Antibody substitutions against a Bacillota sporulation protein

The surface this antibody covers on its target, a sporulation protein from Bacillota, is built from strands and their connecting loops. It combines leucine, tyrosine and methionine side chains with a mixture of acidic and basic ones.

Target sequence: MARKLSPAERASEIFELPLESFAGVPKLTVTGRSYAVVEHHKGLSLYTKERIEVEGSRVRLCISGTDLSLAAMDREVLILRGEILSAEFE

Starting antibody Fv: VH: QVQLVQSGAEVKKPGASVKVSCKASGYTFQSRVLHWVRQAPGQGLEWIGYIYPRDGKAYYNQKFKNRVTMTRDTSTSTAYMELSRLRSEDTAVYYCARQLVIIDDRLILKLIWGQGTTLTVSS VL: DIQMTQSPSSLSASVGDRVTITCKASQSLDDSYSNNINWYQQKPGKAPKLLIYAVDILESGVPSRFSGSGSGTDFTLTISPVQAEDFATYYCQQFNISYLTFGAGTKLELK

None of these antibodies was made or tested; their structures and binding effects are predictions. Residues are numbered sequentially along each chain, not by an antibody scheme. Each mutant was built from, and compared with, the best design up to that point, called the current lead.

With heavy-chain D104E, predicted engagement of the target was essentially unchanged. Both aspartate and the longer glutamate only grazed target Met73 from this CDR-H3 position. The starting design remained the current lead.

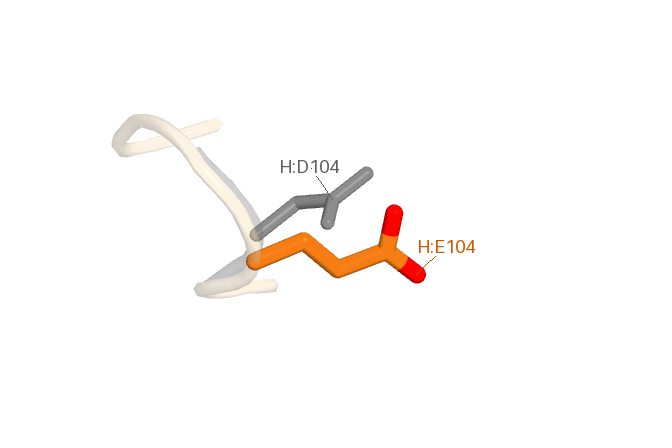
Heavy-chain D104E is shown with the old side chain gray and the new one orange; target residues, blue in close-ups, are too distant to appear here. Only one of the repeated predictions is pictured each time, with dashes for its possible hydrogen bonds; the text counts only contacts that most of the models share.

The mutant combining heavy-chain Y52H and light-chain S98L was predicted to bind far less strongly than the current lead. Heavy-chain Tyr52, in CDR-H2, had rested against target Leu46 and hydrogen-bonded to Glu53, while light-chain Ser98, in CDR-L3, had touched target Thr48. The mutant could not be placed reliably, leaving its contacts unknown.

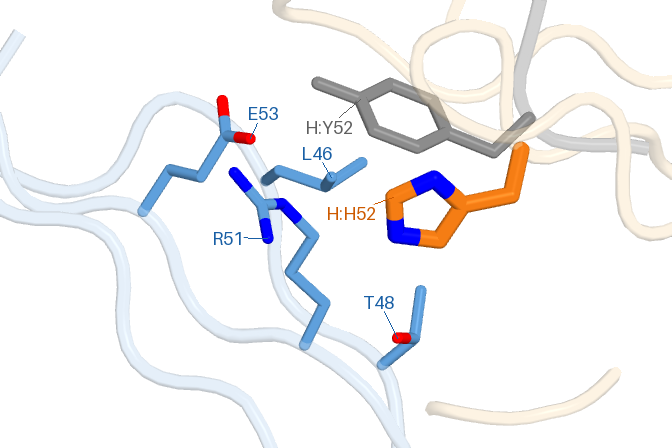
Heavy-chain Y52H is shown with target Leu46, Thr48, Arg51 and Glu53.

Heavy-chain L109I with light-chain Y33L bound about as well as the current lead in the model. Neither residue at heavy-chain 109 made lasting contact. Light-chain Tyr33, in CDR-L1, had covered target Leu70 through Met73, whereas leucine held no steady contact. The contacts did not explain why that loss was tolerated, and neither substitution was kept.

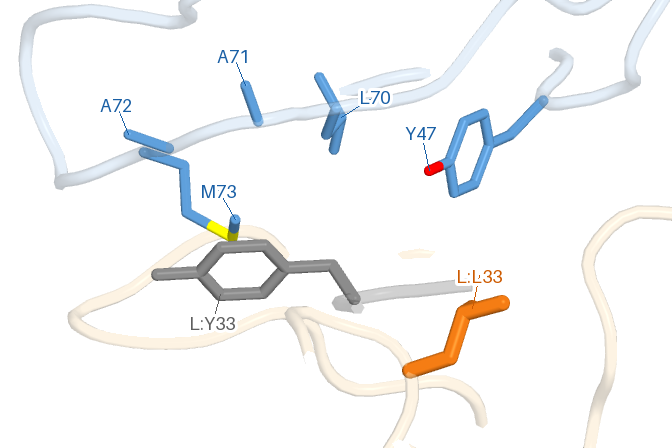
Light-chain Y33L is shown with target Tyr47 and Leu70 through Met73.

Heavy-chain S31R seemed to help predicted binding. In CDR-H1, serine had merely brushed target Ser45; arginine formed a salt bridge with target Glu55 and lay against Arg60, despite their like charges. Heavy-chain Arg32 also gained contact with target Ser45, and heavy-chain Arg54 paired with target Glu90 while nearing Arg51. The new attractions plausibly outweighed the repulsions. This mutant became the current lead.

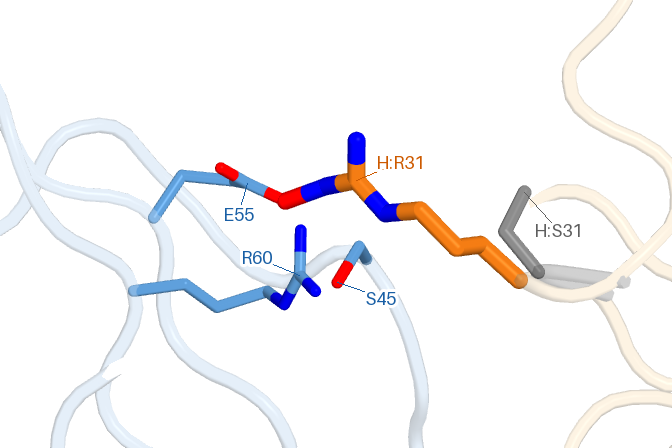
Heavy-chain S31R is shown with target Ser45, Glu55 and Arg60.

Heavy-chain Y52W with light-chain N96W was expected to show far weaker binding. The tyrosine had fitted against target Leu46, Arg51 and Glu53, and the asparagine had skimmed target Lys49. No dependable binding arrangement emerged. Two bulky indole rings may have been hard to accommodate, but their effects could not be separated.

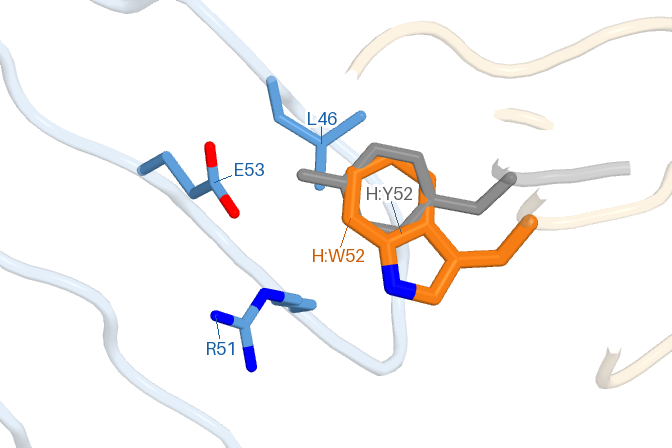
Heavy-chain Y52W is shown with target Leu46, Arg51 and Glu53.

For predicted binding, heavy-chain R54E, Y59S and L107I together were very harmful. On the target, the arginine had paired with Glu53 and Glu90, the tyrosine had touched Glu50, and the leucine had met Tyr47 and Leu70. The mutant's placement was uncertain. Reversing a charge beside two glutamates was a plausible cause, though not an isolated one.

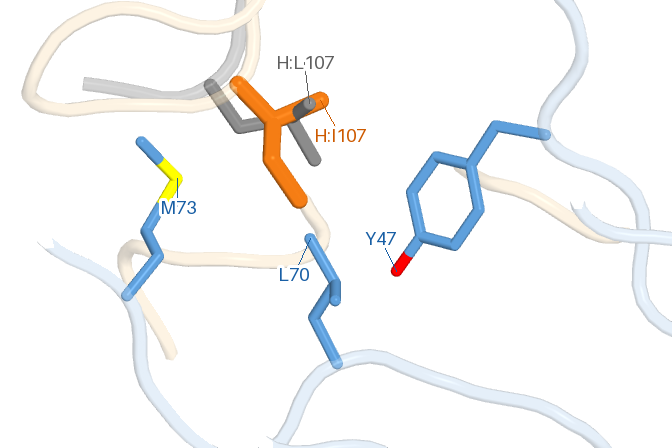
Heavy-chain L107I is shown with target Tyr47, Leu70 and Met73.

With heavy-chain V101Q and light-chain Y33L, modelled engagement waned. In CDR-H3, valine had contacted target Leu44 and Tyr47; glutamine traded Leu44 for Leu46 and hydrogen-bonded to the Ser45 backbone. The light-chain leucine covered target Leu70 through Met73 this time, but lost a backbone hydrogen bond to Tyr47. Since Y33L had been tolerated earlier, suspicion fell on placing a polar amide among nonpolar side chains.

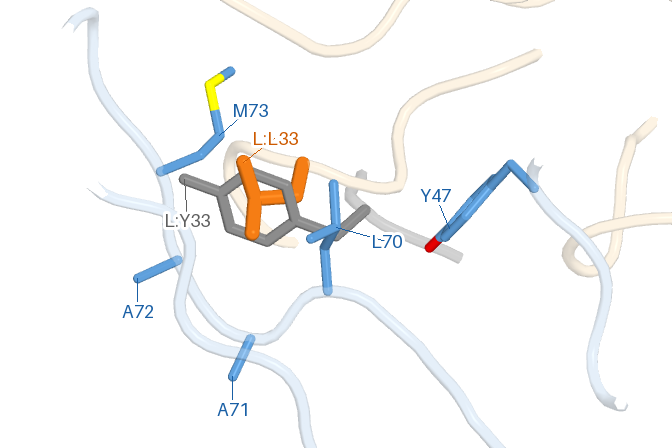
Light-chain Y33L is shown against target Tyr47 and Leu70 through Met73.

The light-chain I97F mutant was computed to bind about as strongly as the current lead. In CDR-L3, phenylalanine kept isoleucine's contacts with target Tyr47, Thr48 and Lys49 but lost Ser69, while heavy-chain contacts were both gained and lost. The ring apparently offered no net advantage and was not kept.

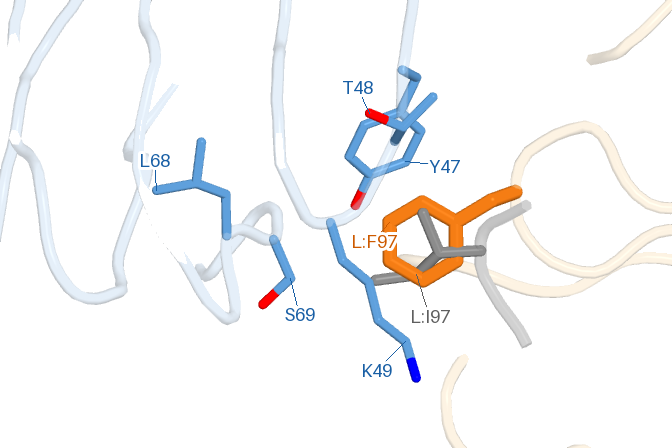
Light-chain I97F is shown with target Tyr47, Thr48, Lys49 and Ser69.

Heavy-chain Y52D with light-chain I97Y bound worse in the prediction. Aspartate formed a salt bridge with target Arg51 but gave up the ring's packing and the hydrogen bond to Glu53. The new light-chain tyrosine retained isoleucine's contacts, while light-chain Asp31 lost its bridge to target Arg81. One new ion pair apparently could not repay these losses.

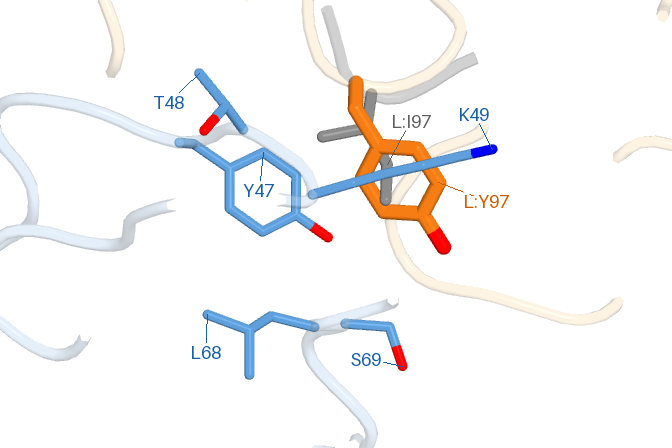
Light-chain I97Y is shown with target Tyr47, Thr48, Lys49 and Ser69.

Heavy-chain R31G and Y52N with light-chain I97Y seemed to hurt predicted binding greatly. The substitutions removed the arginine that paired with target Glu55 and the ring that covered Leu46, and enlarged the side chain beside Lys49. No trustworthy complex was obtained, and no single substitution could be blamed.

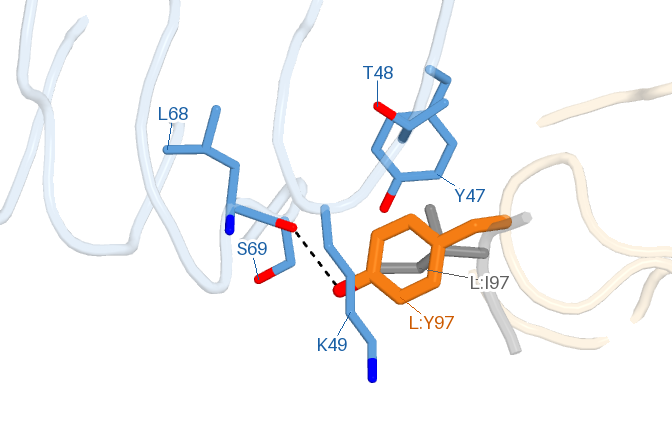
Light-chain I97Y is shown near target Tyr47 through Lys49, Leu68 and Ser69.

The mutant with heavy-chain R31A, R32H and D105G was expected to bind more weakly. Alanine lost the salt bridge to target Glu55, histidine lost the hydrogen bond to the target Ser45 backbone, and glycine lost the bridge to target Arg75. These polar links probably mattered collectively.

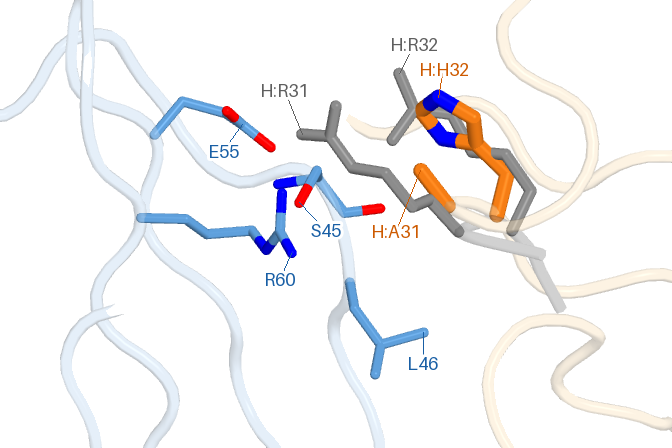
Heavy-chain R31A and R32H are shown with target Ser45, Leu46, Glu55 and Arg60.

For computed binding, heavy-chain Y52K with light-chain S98K was severely harmful. Flexible, positive side chains replaced the ring on target Leu46 and the small serine against Thr48. They may have suited those close contacts poorly, but the modelled complex was too uncertain to tell.

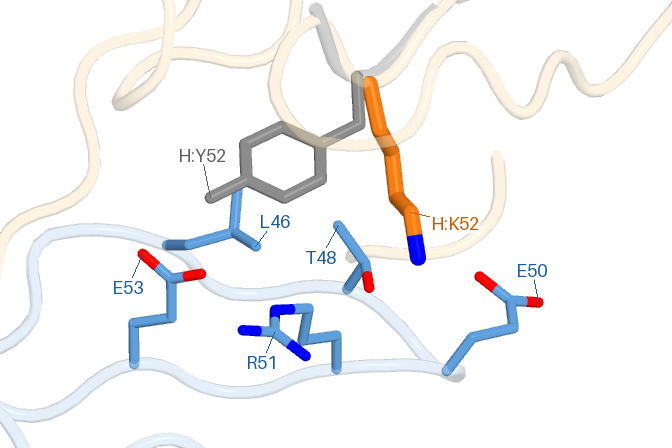
Heavy-chain Y52K, laid onto the earlier design's pose, is shown with target Leu46, Thr48, Glu50, Arg51 and Glu53.

With heavy-chain V33L and V101I plus light-chain N96H, predicted engagement intensified. The CDR-H1 leucine settled against target Leu46 and Thr48, which valine had scarcely reached, and the CDR-H3 isoleucine added target Leu46 to Leu44 and Tyr47. Histidine, like asparagine, only skimmed target Lys49. Fuller nonpolar packing likely outweighed two hydrogen bonds lost elsewhere, although no substitution was tried alone. All three entered the current lead.

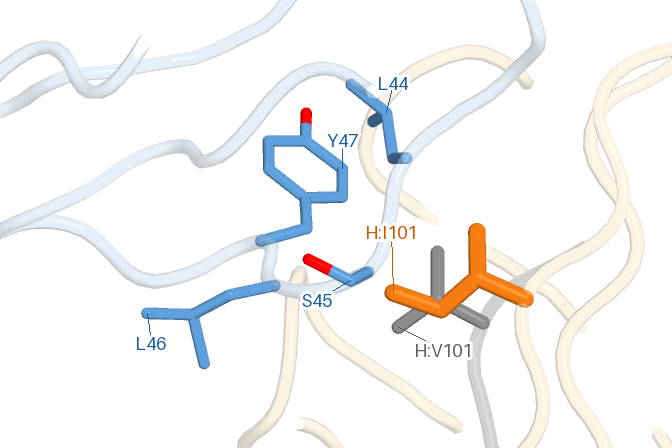
Heavy-chain V101I is shown with target Leu44 through Tyr47.

The mutant pairing heavy-chain Y52N with light-chain I97Y was predicted to bind less strongly than this new lead. Asparagine preserved the hydrogen bond to target Glu53 but not the packing against Leu46. The light-chain tyrosine added contact with target Ser69 and a hydrogen bond to the Leu68 backbone, while heavy-chain Arg31 switched acidic partners. Hydrogen bonding alone seemed insufficient at heavy-chain 52.

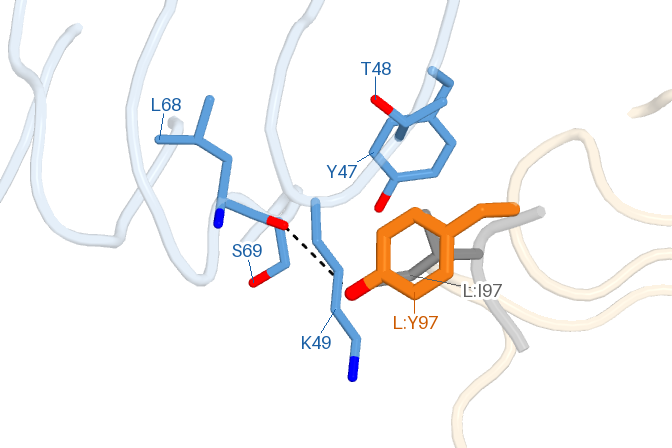
Light-chain I97Y is shown with target Tyr47, Lys49, Leu68 and Ser69.

Heavy-chain R54K with light-chain I97Y bound about as well as the current lead in the model. Lysine maintained the salt bridges to target Glu53 and Glu90, and tyrosine again bonded to the target Leu68 backbone. This tolerance of I97Y pointed toward Y52N as the previous mutant's liability. Neither substitution was carried forward.

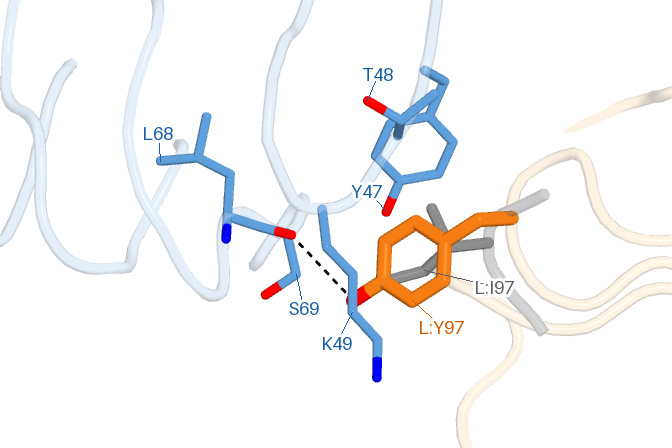
Light-chain I97Y is shown beside target Tyr47 through Lys49, Leu68 and Ser69.

Heavy-chain D104E with R106V seemed to help computed binding. Glutamate lost aspartate's salt bridge to target Arg75, and valine, like the arginine before it, only grazed target Met73, so the contacts did not explain the gain. D104E alone had been neutral in the starting design, hinting at R106V or the combination. Both joined the current lead.

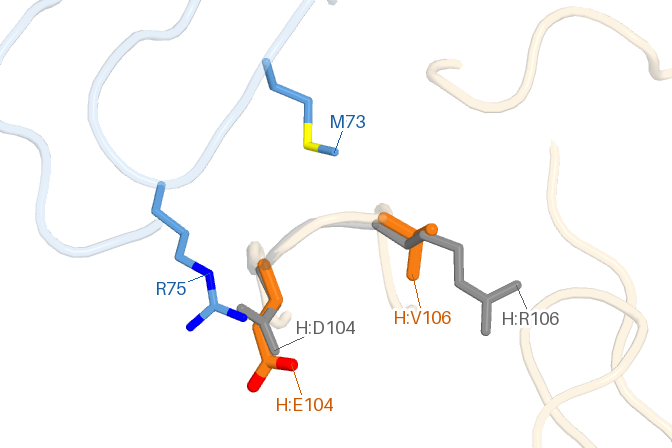
Heavy-chain D104E and R106V are shown with target Met73 and Arg75.

Heavy-chain R31D was expected to give far weaker binding. In the current lead, the arginine paired with target Glu53 and leaned on Arg60. Aspartate lost both contacts and placed a negative charge near target Glu55, probably turning attraction into repulsion.

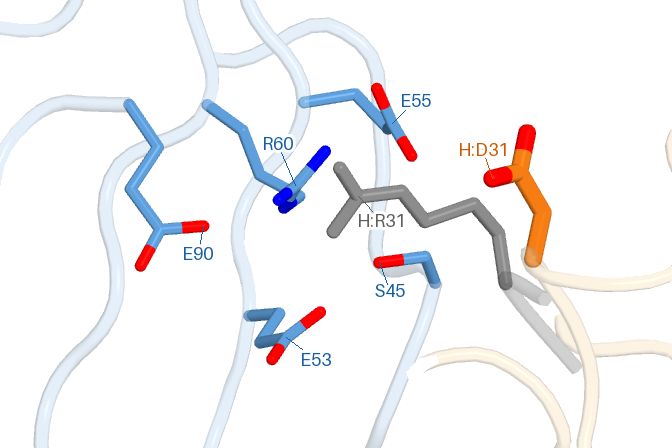
Heavy-chain R31D is shown with target Glu53, Glu55, Arg60 and Glu90.

For predicted binding, heavy-chain Y52D and E104G with light-chain I37V were harmful. Aspartate still touched target Leu46 but lost both packing and hydrogen bonding with Glu53. The other two positions made little or no contact before or after, which suggested that losing the tyrosine was the main cost.

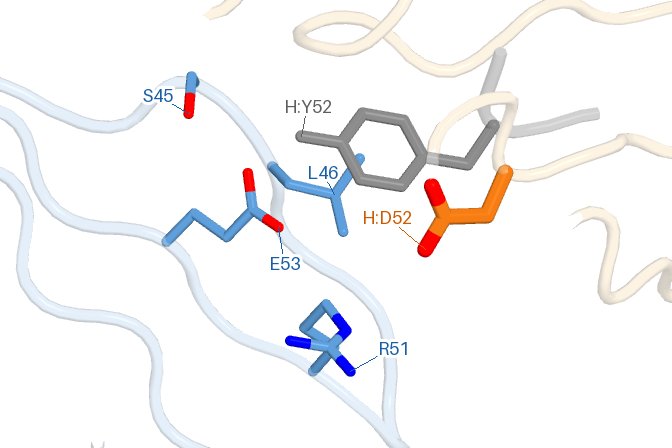
Heavy-chain Y52D is shown with target Ser45, Leu46, Arg51 and Glu53.

The best design overall carried heavy-chain S31R, V33L, V101I, D104E and R106V with light-chain N96H. It was predicted to bind far better than the start, through a confidently modelled interface.

Final sequence: VH: QVQLVQSGAEVKKPGASVKVSCKASGYTFQRRLLHWVRQAPGQGLEWIGYIYPRDGKAYYNQKFKNRVTMTRDTSTSTAYMELSRLRSEDTAVYYCARQLIIIEDVLILKLIWGQGTTLTVSS VL: DIQMTQSPSSLSASVGDRVTITCKASQSLDDSYSNNINWYQQKPGKAPKLLIYAVDILESGVPSRFSGSGSGTDFTLTISPVQAEDFATYYCQQFHISYLTFGAGTKLELK

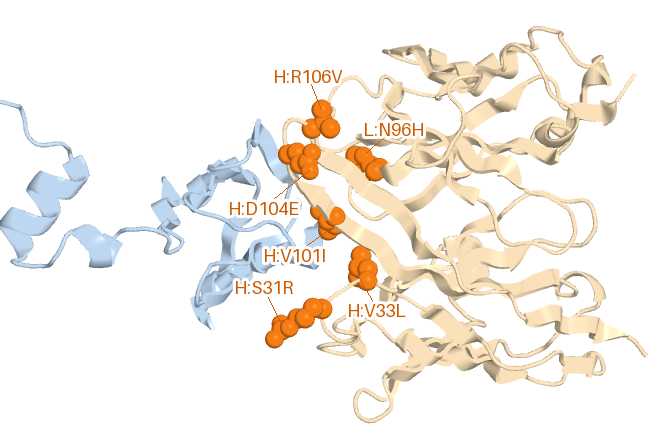
The final complex is shown with the target pale blue, the antibody pale orange and side chains that differ from the start as orange spheres.

The predictions favored nonpolar coverage of target Leu44, Leu46 and Tyr47, supplied by heavy-chain Leu33 and Ile101, alongside heavy-chain Tyr52, which combined ring packing with a hydrogen bond to target Glu53. They also favored long, positive side chains facing target Glu53, Glu55 and Glu90: arginine at heavy-chain 31, and arginine or lysine at heavy-chain 54.

Heavy-chain Ile103 and Leu107 and light-chain Tyr33 extended the modelled packing toward target Leu70 and Met73, while heavy-chain Asp105 and light-chain Asp31 paired with target Arg75 and Arg81, respectively; none was varied alone. Light-chain 97 accepted isoleucine or an aromatic ring. The predictions argued against an acid at heavy-chain 31 and, from combined substitutions only, against an acid at heavy-chain 54, glutamine at heavy-chain 101 and every replacement tried for heavy-chain Tyr52.